A protein surface made mostly of β-strands poses two chemical problems at once: a binder has to cover its greasy side chains, and also find hydrogen-bond partners for the polar groups it shuts off from water. Here that surface belongs to a bacterial Wzt C-terminal domain-containing protein, and the binder is a nanobody. All structures and outcomes below are computed, and none has been tested by experiment.

Target: MASSVSKETKQSKDLKLELLYTLFCDDVRLEVGNKLSLMGVFQNIMVQQLPVSLIKFAVVNHWQGEGEYLSEVRILTPDRKLPVVVSQPTRFEIASRGFADNISFFVNVTFPSAGEYWVQTLINSNLFDEQPLTITDGRESPPMGSSDVVH

Starting nanobody: EVQLVESGGGLVQPGGSLRLSCAASGRTFSTYTMAWFRQAPGQEREFVAGISWNGVITLYADSVRGRFTNSRDNSKNTLYLQMNSLRAEDTAVYYCAAQEGGGALNINLSRGSYYWGQGTLVTVSS

Predicted structure:
Amino acid sequence: MASSVSKETKQSKDLKLELLYTLFCDDVRLEVGNKLSLMGVFQNIMVQQLPVSLIKFAVVNHWQGEGEYLSEVRILTPDRKLPVVVSQPTRFEIASRGFADNISFFVNVTFPSAGEYWVQTLINSNLFDEQPLTITDGRESPPMGSSDVVH
Amino acid sequence: EVQLVESGGGLVQPGGSLRLSCAASGRTFSTYTMAWFRQAPGQEREFVAGISWNGVITLYADSVRGRFTNSRDNSKNTLYLQMNSLRAEDTAVYYCAAQEGGGALNINLSRGSYYWGQGTLVTVSS
Repeated sequence: MASSVSKETKQSKDLKLELLYTLFCDDVRLEVGNKLSLMGVFQNIMVQQLPVSLIKFAVVNHWQGEGEYLSEVRILTPDRKLPVVVSQPTRFEIASRGFADNISFFVNVTFPSAGEYWVQTLINSNLFDEQPLTITDGRESPPMGSSDVVH
Repeated sequence: EVQLVESGGGLVQPGGSLRLSCAASGRTFSTYTMAWFRQAPGQEREFVAGISWNGVITLYADSVRGRFTNSRDNSKNTLYLQMNSLRAEDTAVYYCAAQEGGGALNINLSRGSYYWGQGTLVTVSS
């Protein structure tokens, strides 16, 4: 249990599955030909008050591989002890040497404090990858960033 | 484990409207993310609209945004697609699709990610 904290676990290397990227964005459009447009990609969110609720955003996982998998996305507090939000497990399938995109939309997610939250992707209930999502209190930042759009 | 049956397709003039229905049976409907896909002859099956289990989150392909409305009635185990301002390029077989999962709207474009209905034909022609 305590040994599962790494970007590439032994389980992920044993699967015919590779995570090419994970991106956070405000919205996703599906274009002609099932192409994705990722709108408002971010890694850090500057806010003017806390707690803050994000009305809507997406976590996009881009995979290469083959097989059938259960995927979950969750966001944990900075100490990794409590969930902020969890998706339900979702089955997906990749044809041999194919690609897949998982788009997980979340609504009304409340972040209680500033800090580095952890966006975790699980495959078959095991931690596969995690990425930081930083919430920054814009009231403590220099005015230089006052033109930034905050959530 | 879920069975999906579409209805409501037909012939309609450009600018007209149709309402598609998808009746679900089997596993509990309210645990599924639901979607509509369509396929015209000689083309790939393409995503049209998705809706989360509780109906709160919806996603539309850019080609149908503002014209189509995806909705669900969990008490009747039914998914709907209201299609307005129809165009010739909307002509296709429309498929209802179900994906296990909830809480978030999870979209994967792989056909193997969904349980599928048999489809209903929509023809937009003058």

Numbering runs sequentially along each chain rather than following an antibody scheme. Every swap is in the binder, and each mutant is made from and compared with the working design, the best so far.

Gly101, in the binder's CDR3 loop, grazes target Gln88, Pro89 and Thr90. Is a colleague right to expect Gly101Ser to bind more poorly?

Result: Yes, predicted binding is weaker. The serine only brushes target Gln88 and the pose shifts. Despite new contacts elsewhere, binder Leu59 leaves target Phe105 and binder Ile107 leaves target Ile103. The loop may need glycine's flexibility here.

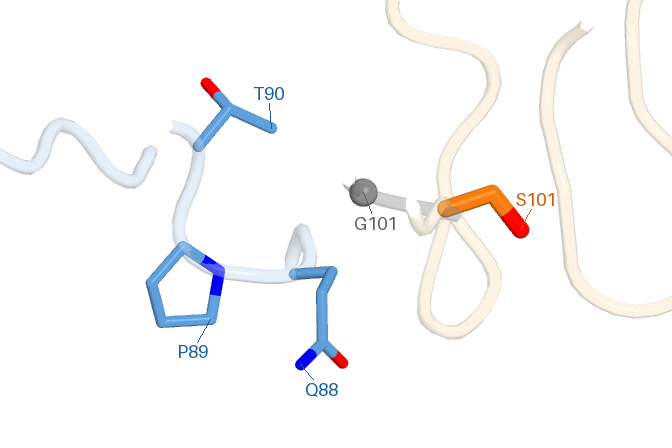
Gly101Ser beside target Gln88, Pro89 and Thr90, with the old side chain gray, the new one orange and target residues blue. Dashes in these pictures mark polar contacts in a single prediction; the discussion ignores those that don't recur across predictions.

Binder Leu59, in CDR2, rests on target Leu30 and Phe105, while Gly103, in CDR3, skims target Gln88. Are Leu59His and Gly103Ser together predicted to strengthen or weaken binding?

Result: They are predicted to strengthen it, and both enter the working design. His59 stays against target Phe105 and hydrogen-bonds to the backbone of target Val28; Ser103 bonds to that of target Val86. Satisfying backbone groups probably helps, though this mutant cannot divide the credit.

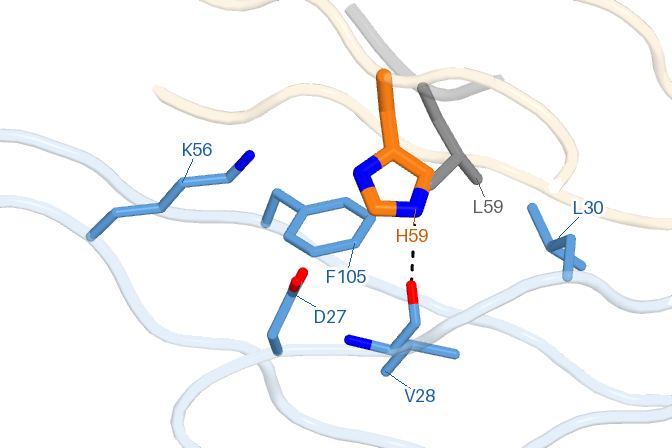
Leu59His with target Val28, Leu30, Lys56 and Phe105.

In CDR3, Ile107 lies against target Leu30, Ile103 and Phe105 and pairs backbone to backbone with that Ile103. Binder Ser110 bonds to the backbone of target Glu93. Do Ile107Gly and Ser110Leu together leave predicted binding intact?

Result: No, they impair it severely, and no reliable pose emerges. Removing a hydrophobic anchor, a hydroxyl or both could be responsible.

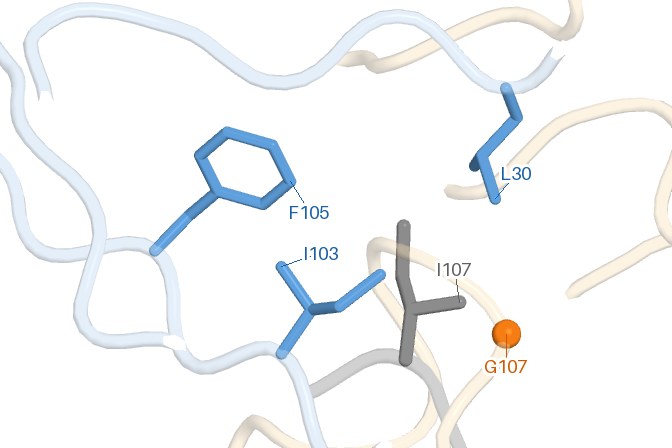
Ile107Gly laid onto the earlier design's pose, with target Leu30, Ile103 and Phe105.

Gly102, in CDR3, only just reaches target Gln88. True or false: Gly102Asn strengthens predicted binding?

Result: False; predicted binding gets weaker. The asparagine does settle against target Gln88, so the added contact may not repay the loss of backbone freedom.

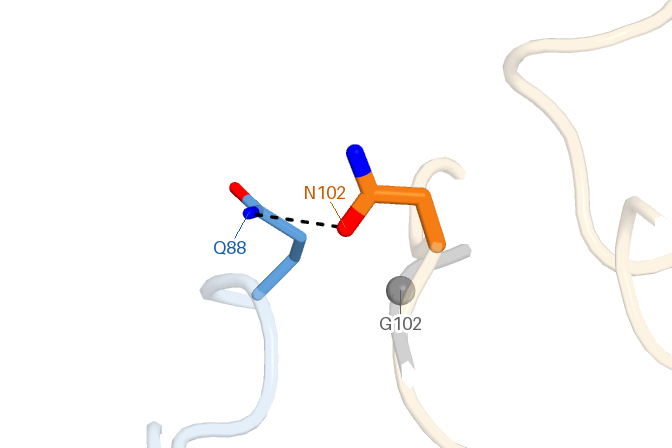
Gly102Asn beside target Gln88.

Binder His59 bonds to the backbone of target Val28 and leans on target Phe105. Where does His59Leu, with binder Ser103 retained, land relative to the working design?

Result: Far below it in predicted binding, with no dependable pose. This isolates the histidine as important in this design, plausibly because leucine's side chain cannot hydrogen-bond.

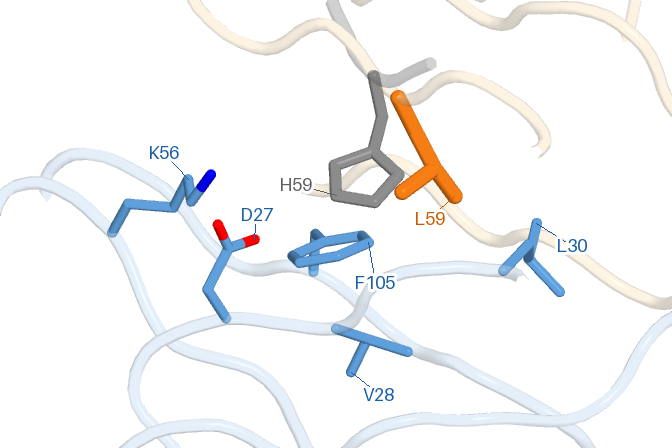
His59Leu with target Val28, Leu30, Lys56 and Phe105.

Gly112, late in CDR3, makes glancing contact with target Arg91 and Glu93. Is a colleague right to expect poorer binding from Gly112Ala?

Result: No, predicted binding is much stronger, and the swap is kept. Ala112 nestles against target Arg91 and Phe92. Binder Asn106 gains hydrogen bonds to target Asn102 and the Ile103 backbone, and binder Asn108 gains one to the target's Asp101 backbone, although framework Phe47 loses its bond to target Asn34. The methyl group may fill a small gap and steady the loop.

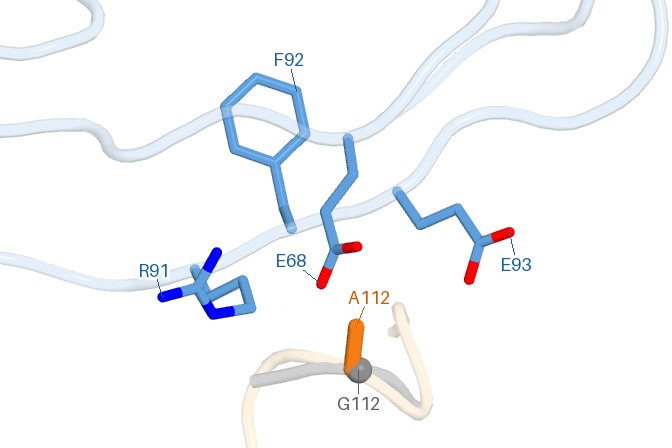
Gly112Ala with target Glu68, Arg91, Phe92 and Glu93.

Asn108, in CDR3, hydrogen-bonds to target Asn102 and the Asp101 backbone. Is Asn108His predicted to strengthen or weaken binding?

Result: It is predicted to weaken it greatly. The histidine keeps the bond to target Asn102 and presses on target Phe92 and Ala100, but the Asp101 bond goes, as do binder Asn106's bonds to target Asn102 and Ile103. The ring is probably too bulky for this polar network.

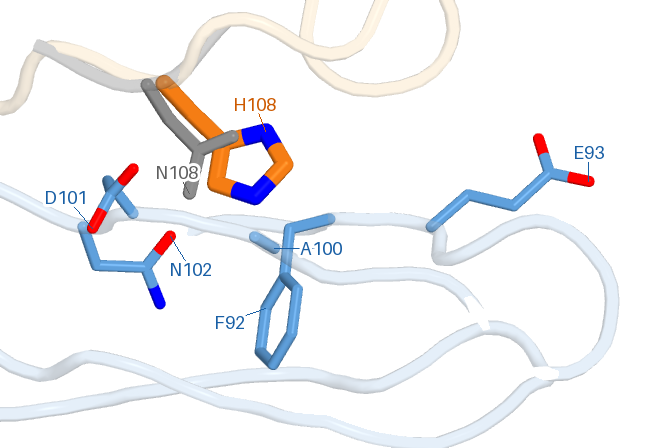
Asn108His with target Phe92, Ala100, Asp101 and Asn102.

With binder Ala112 in place, His59 still contacts target Phe105 and bonds to the Val28 backbone. Does His59Leu leave predicted binding intact in this setting?

Result: No, it is badly impaired. Leucine reaches target Phe105, but the Val28 bond is gone, and binder Ile107 slips off target Leu30 and Phe105. Both reversals suggest that a purely greasy side chain is not enough here.

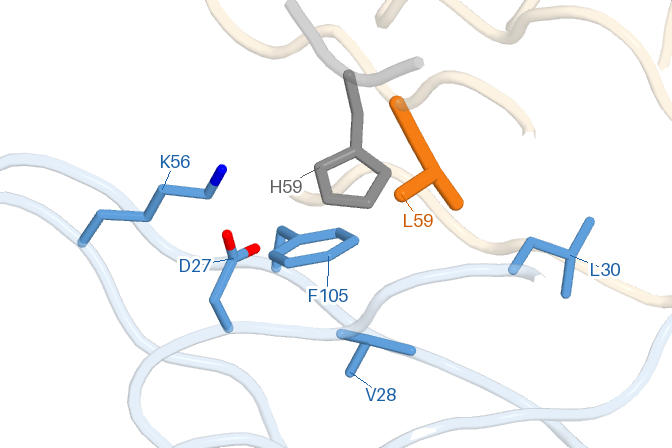
His59Leu with target Val28, Leu30, Lys56 and Phe105.

Binder Ala112 sits against target Arg91 and Phe92. True or false: Ala112Tyr strengthens predicted binding?

Result: False; predicted binding gets much weaker. The tyrosine lies on target Glu93 instead, and binder Asn106 loses its hold on target Thr90, Asn102 and Ile103. There seems to be room for a methyl group but not for a large ring.

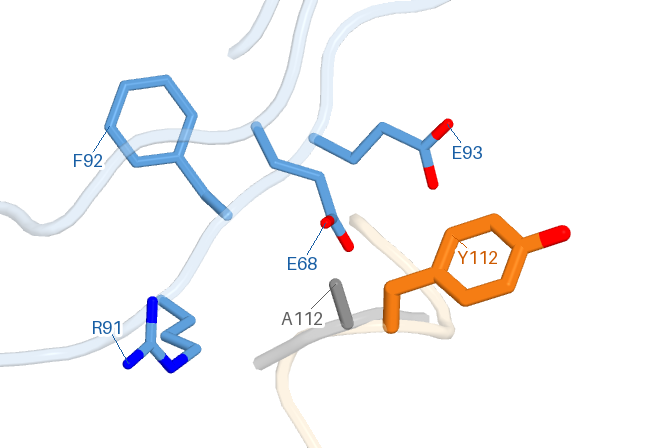
Ala112Tyr with target Glu68, Arg91, Phe92 and Glu93.

Binder Asn108 bonds to target Asp101 and Asn102, while binder Ser110 touches target Phe92 and bonds to the Glu93 backbone. Where does the double mutant Asn108Pro with Ser110Gly land?

Result: Far below the working design in predicted binding. The proline meets target Thr90, and the glycine holds no lasting contact. Neither can offer a side-chain hydrogen bond, a likely cause, but their effects cannot be separated.

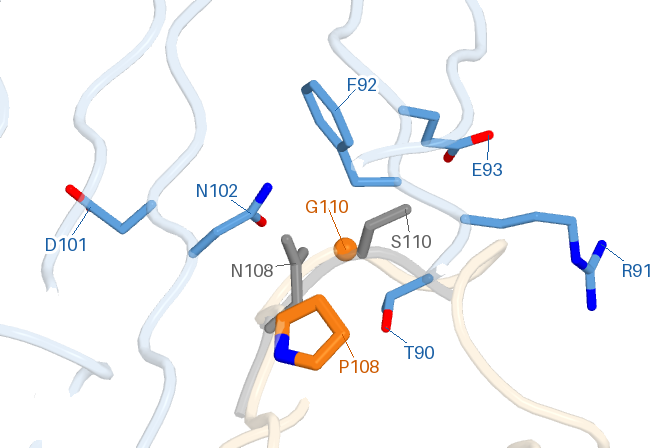
Asn108Pro and Ser110Gly with target Thr90, Phe92, Glu93, Asp101 and Asn102.

Gln99, at the start of CDR3, lightly touches target Thr90. Is a colleague right to expect Gln99Leu to bind more poorly?

Result: Yes, predicted binding falls steeply. Leucine only grazes target Thr90 and Arg91, which explains little. Farther along, binder Asn106 and Asn108 lose hydrogen bonds to the target, hinting that the glutamine supports the loop's shape.

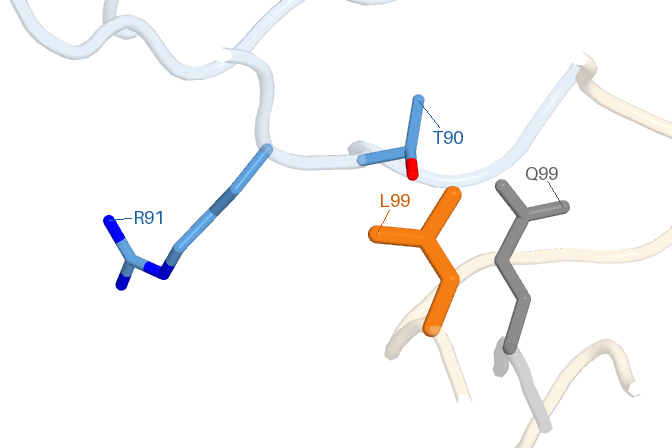
Gln99Leu beside target Thr90 and Arg91.

Binder Ile107 covers target Leu30 and Phe105 and pairs with the Ile103 backbone. Is Ile107Glu predicted to strengthen or weaken binding?

Result: It is predicted to weaken it drastically, leaving no trustworthy pose. Burying a carboxylate among hydrophobic groups is costly. Like the earlier double mutant with glycine here, this suggests that the position needs nonpolar bulk.

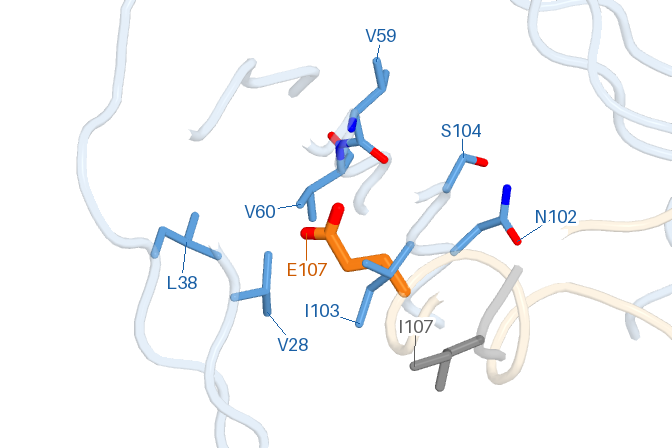
Ile107Glu laid onto the earlier design's pose, with target Val28, Leu38, Asn102, Ile103 and Ser104.

Leu105, in CDR3, pairs through its backbone with target Phe105. Does Leu105Phe leave predicted binding intact?

Result: No, it is heavily impaired. The pairing survives and the new ring packs against the target's, yet binder Asn106 loses its bond to target Asn102. The larger side chain may nudge its neighbor, though the contacts hardly account for so large a drop.

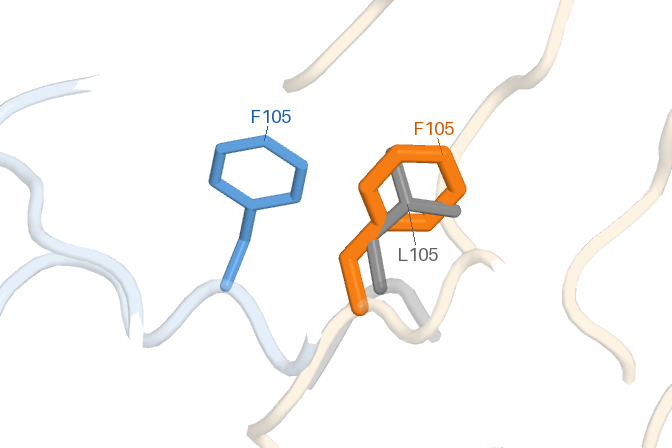
Leu105Phe beside target Phe105.

Binder Gln99 has only its faint contact with target Thr90. True or false: Gln99Ser strengthens predicted binding?

Result: False; predicted binding is far weaker. Serine also skims target Thr90, but binder Asn106 loses its bonds to target Asn102 and Ile103, and binder Ala112 leaves target Phe92. Since neither leucine nor serine substitutes, the loop may need glutamine's length and polarity together.

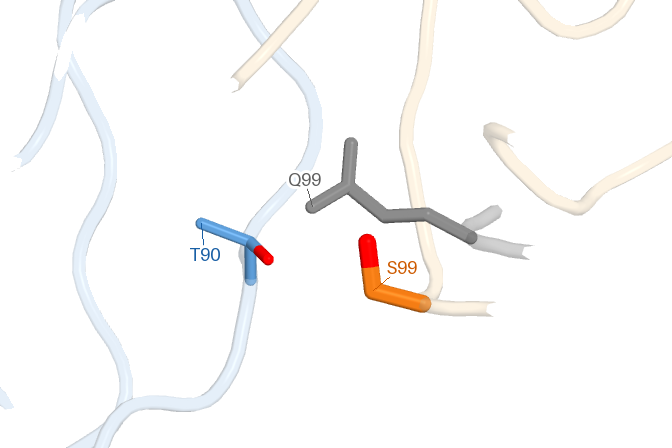
Gln99Ser beside target Thr90.

Leu109, in CDR3, rests on target Asn34. Where does Leu109Phe land relative to the working design?

Result: Above it in predicted binding, so the swap is carried forward. The ring spans target Leu30, Asn34 and Leu36. Framework Glu46 bonds to the backbone of target Gly33 and framework Phe47 regains its bond to target Asn34, though binder Ala112 loses touch with target Phe92. Covering more hydrophobic surface is the likely benefit.

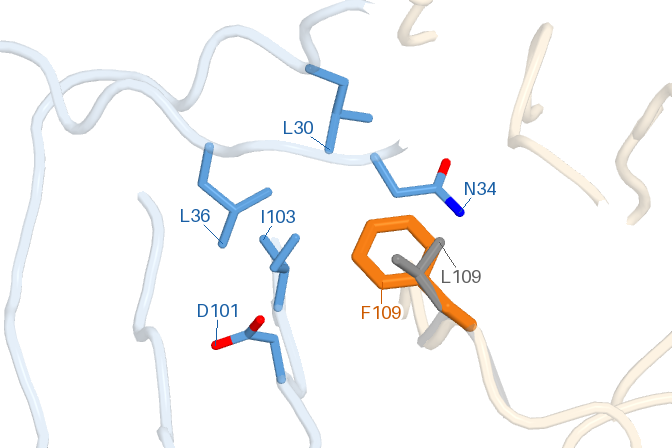
Leu109Phe with target Leu30, Asn34 and Leu36.

Binder Gly102 still just brushes target Gln88. Is a colleague right to expect poorer binding from Gly102Leu?

Result: Yes, predicted binding is weaker. Leucine makes no firmer contact, and although binder Ala104 gains a backbone bond to target Gln88, binder Asn106 loses its bond to target Asn102. With both polar and greasy replacements faring worse, glycine's flexibility probably matters here.

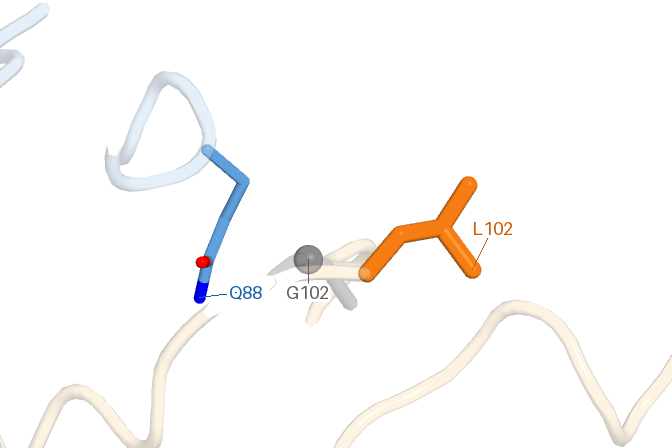
Gly102Leu beside target Gln88.

The best design overall carries Leu59His, Gly103Ser, Leu109Phe and Gly112Ala. It is predicted to bind far better than the starting nanobody, and its interface is modelled with confidence.

Final nanobody: EVQLVESGGGLVQPGGSLRLSCAASGRTFSTYTMAWFRQAPGQEREFVAGISWNGVITHYADSVRGRFTNSRDNSKNTLYLQMNSLRAEDTAVYYCAAQEGGSALNINFSRASYYWGQGTLVTVSS

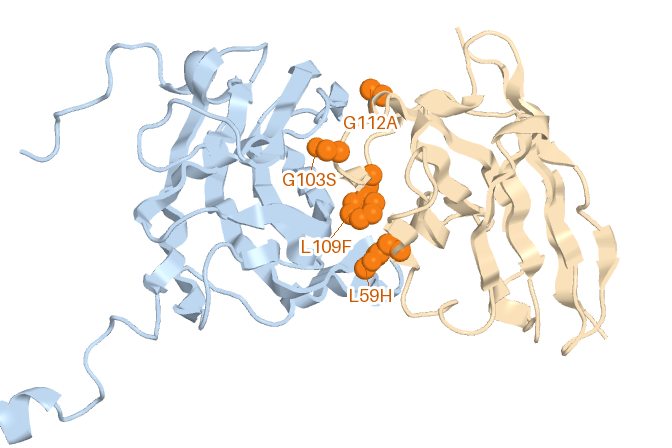
The whole final complex, with the target pale blue, the binder pale orange and the side chains that differ from the start as orange spheres.

So what does this target want? The predictions favor hydrophobic cover for its Leu30, Leu36, Ile103 and Phe105, supplied largely by isoleucine at binder position 107 and phenylalanine at 109. Around that patch they favor hydrogen bonds to the target's backbone: binder His59 to Val28, binder Asn106 to Ile103, binder Asn108 to Asp101, and main-chain pairing from binder positions 105 and 107. Binder Ser103 and Ser110 make backbone bonds too, though neither was changed alone. Binder Asn106's bond to target Asn102 vanishes in many of the poorer mutants, so it is worth watching.

Within CDR3, the predictions also favor alanine at 112, glycine at 101 and 102, and glutamine at 99, even though those last three make little contact. They disfavor a negative charge at binder position 107, leucine in place of His59, and the rings tried at 105, 108 and 112. Extra bulk is favored where it finds hydrophobic surface to cover and leaves the loop's hydrogen bonds largely in place.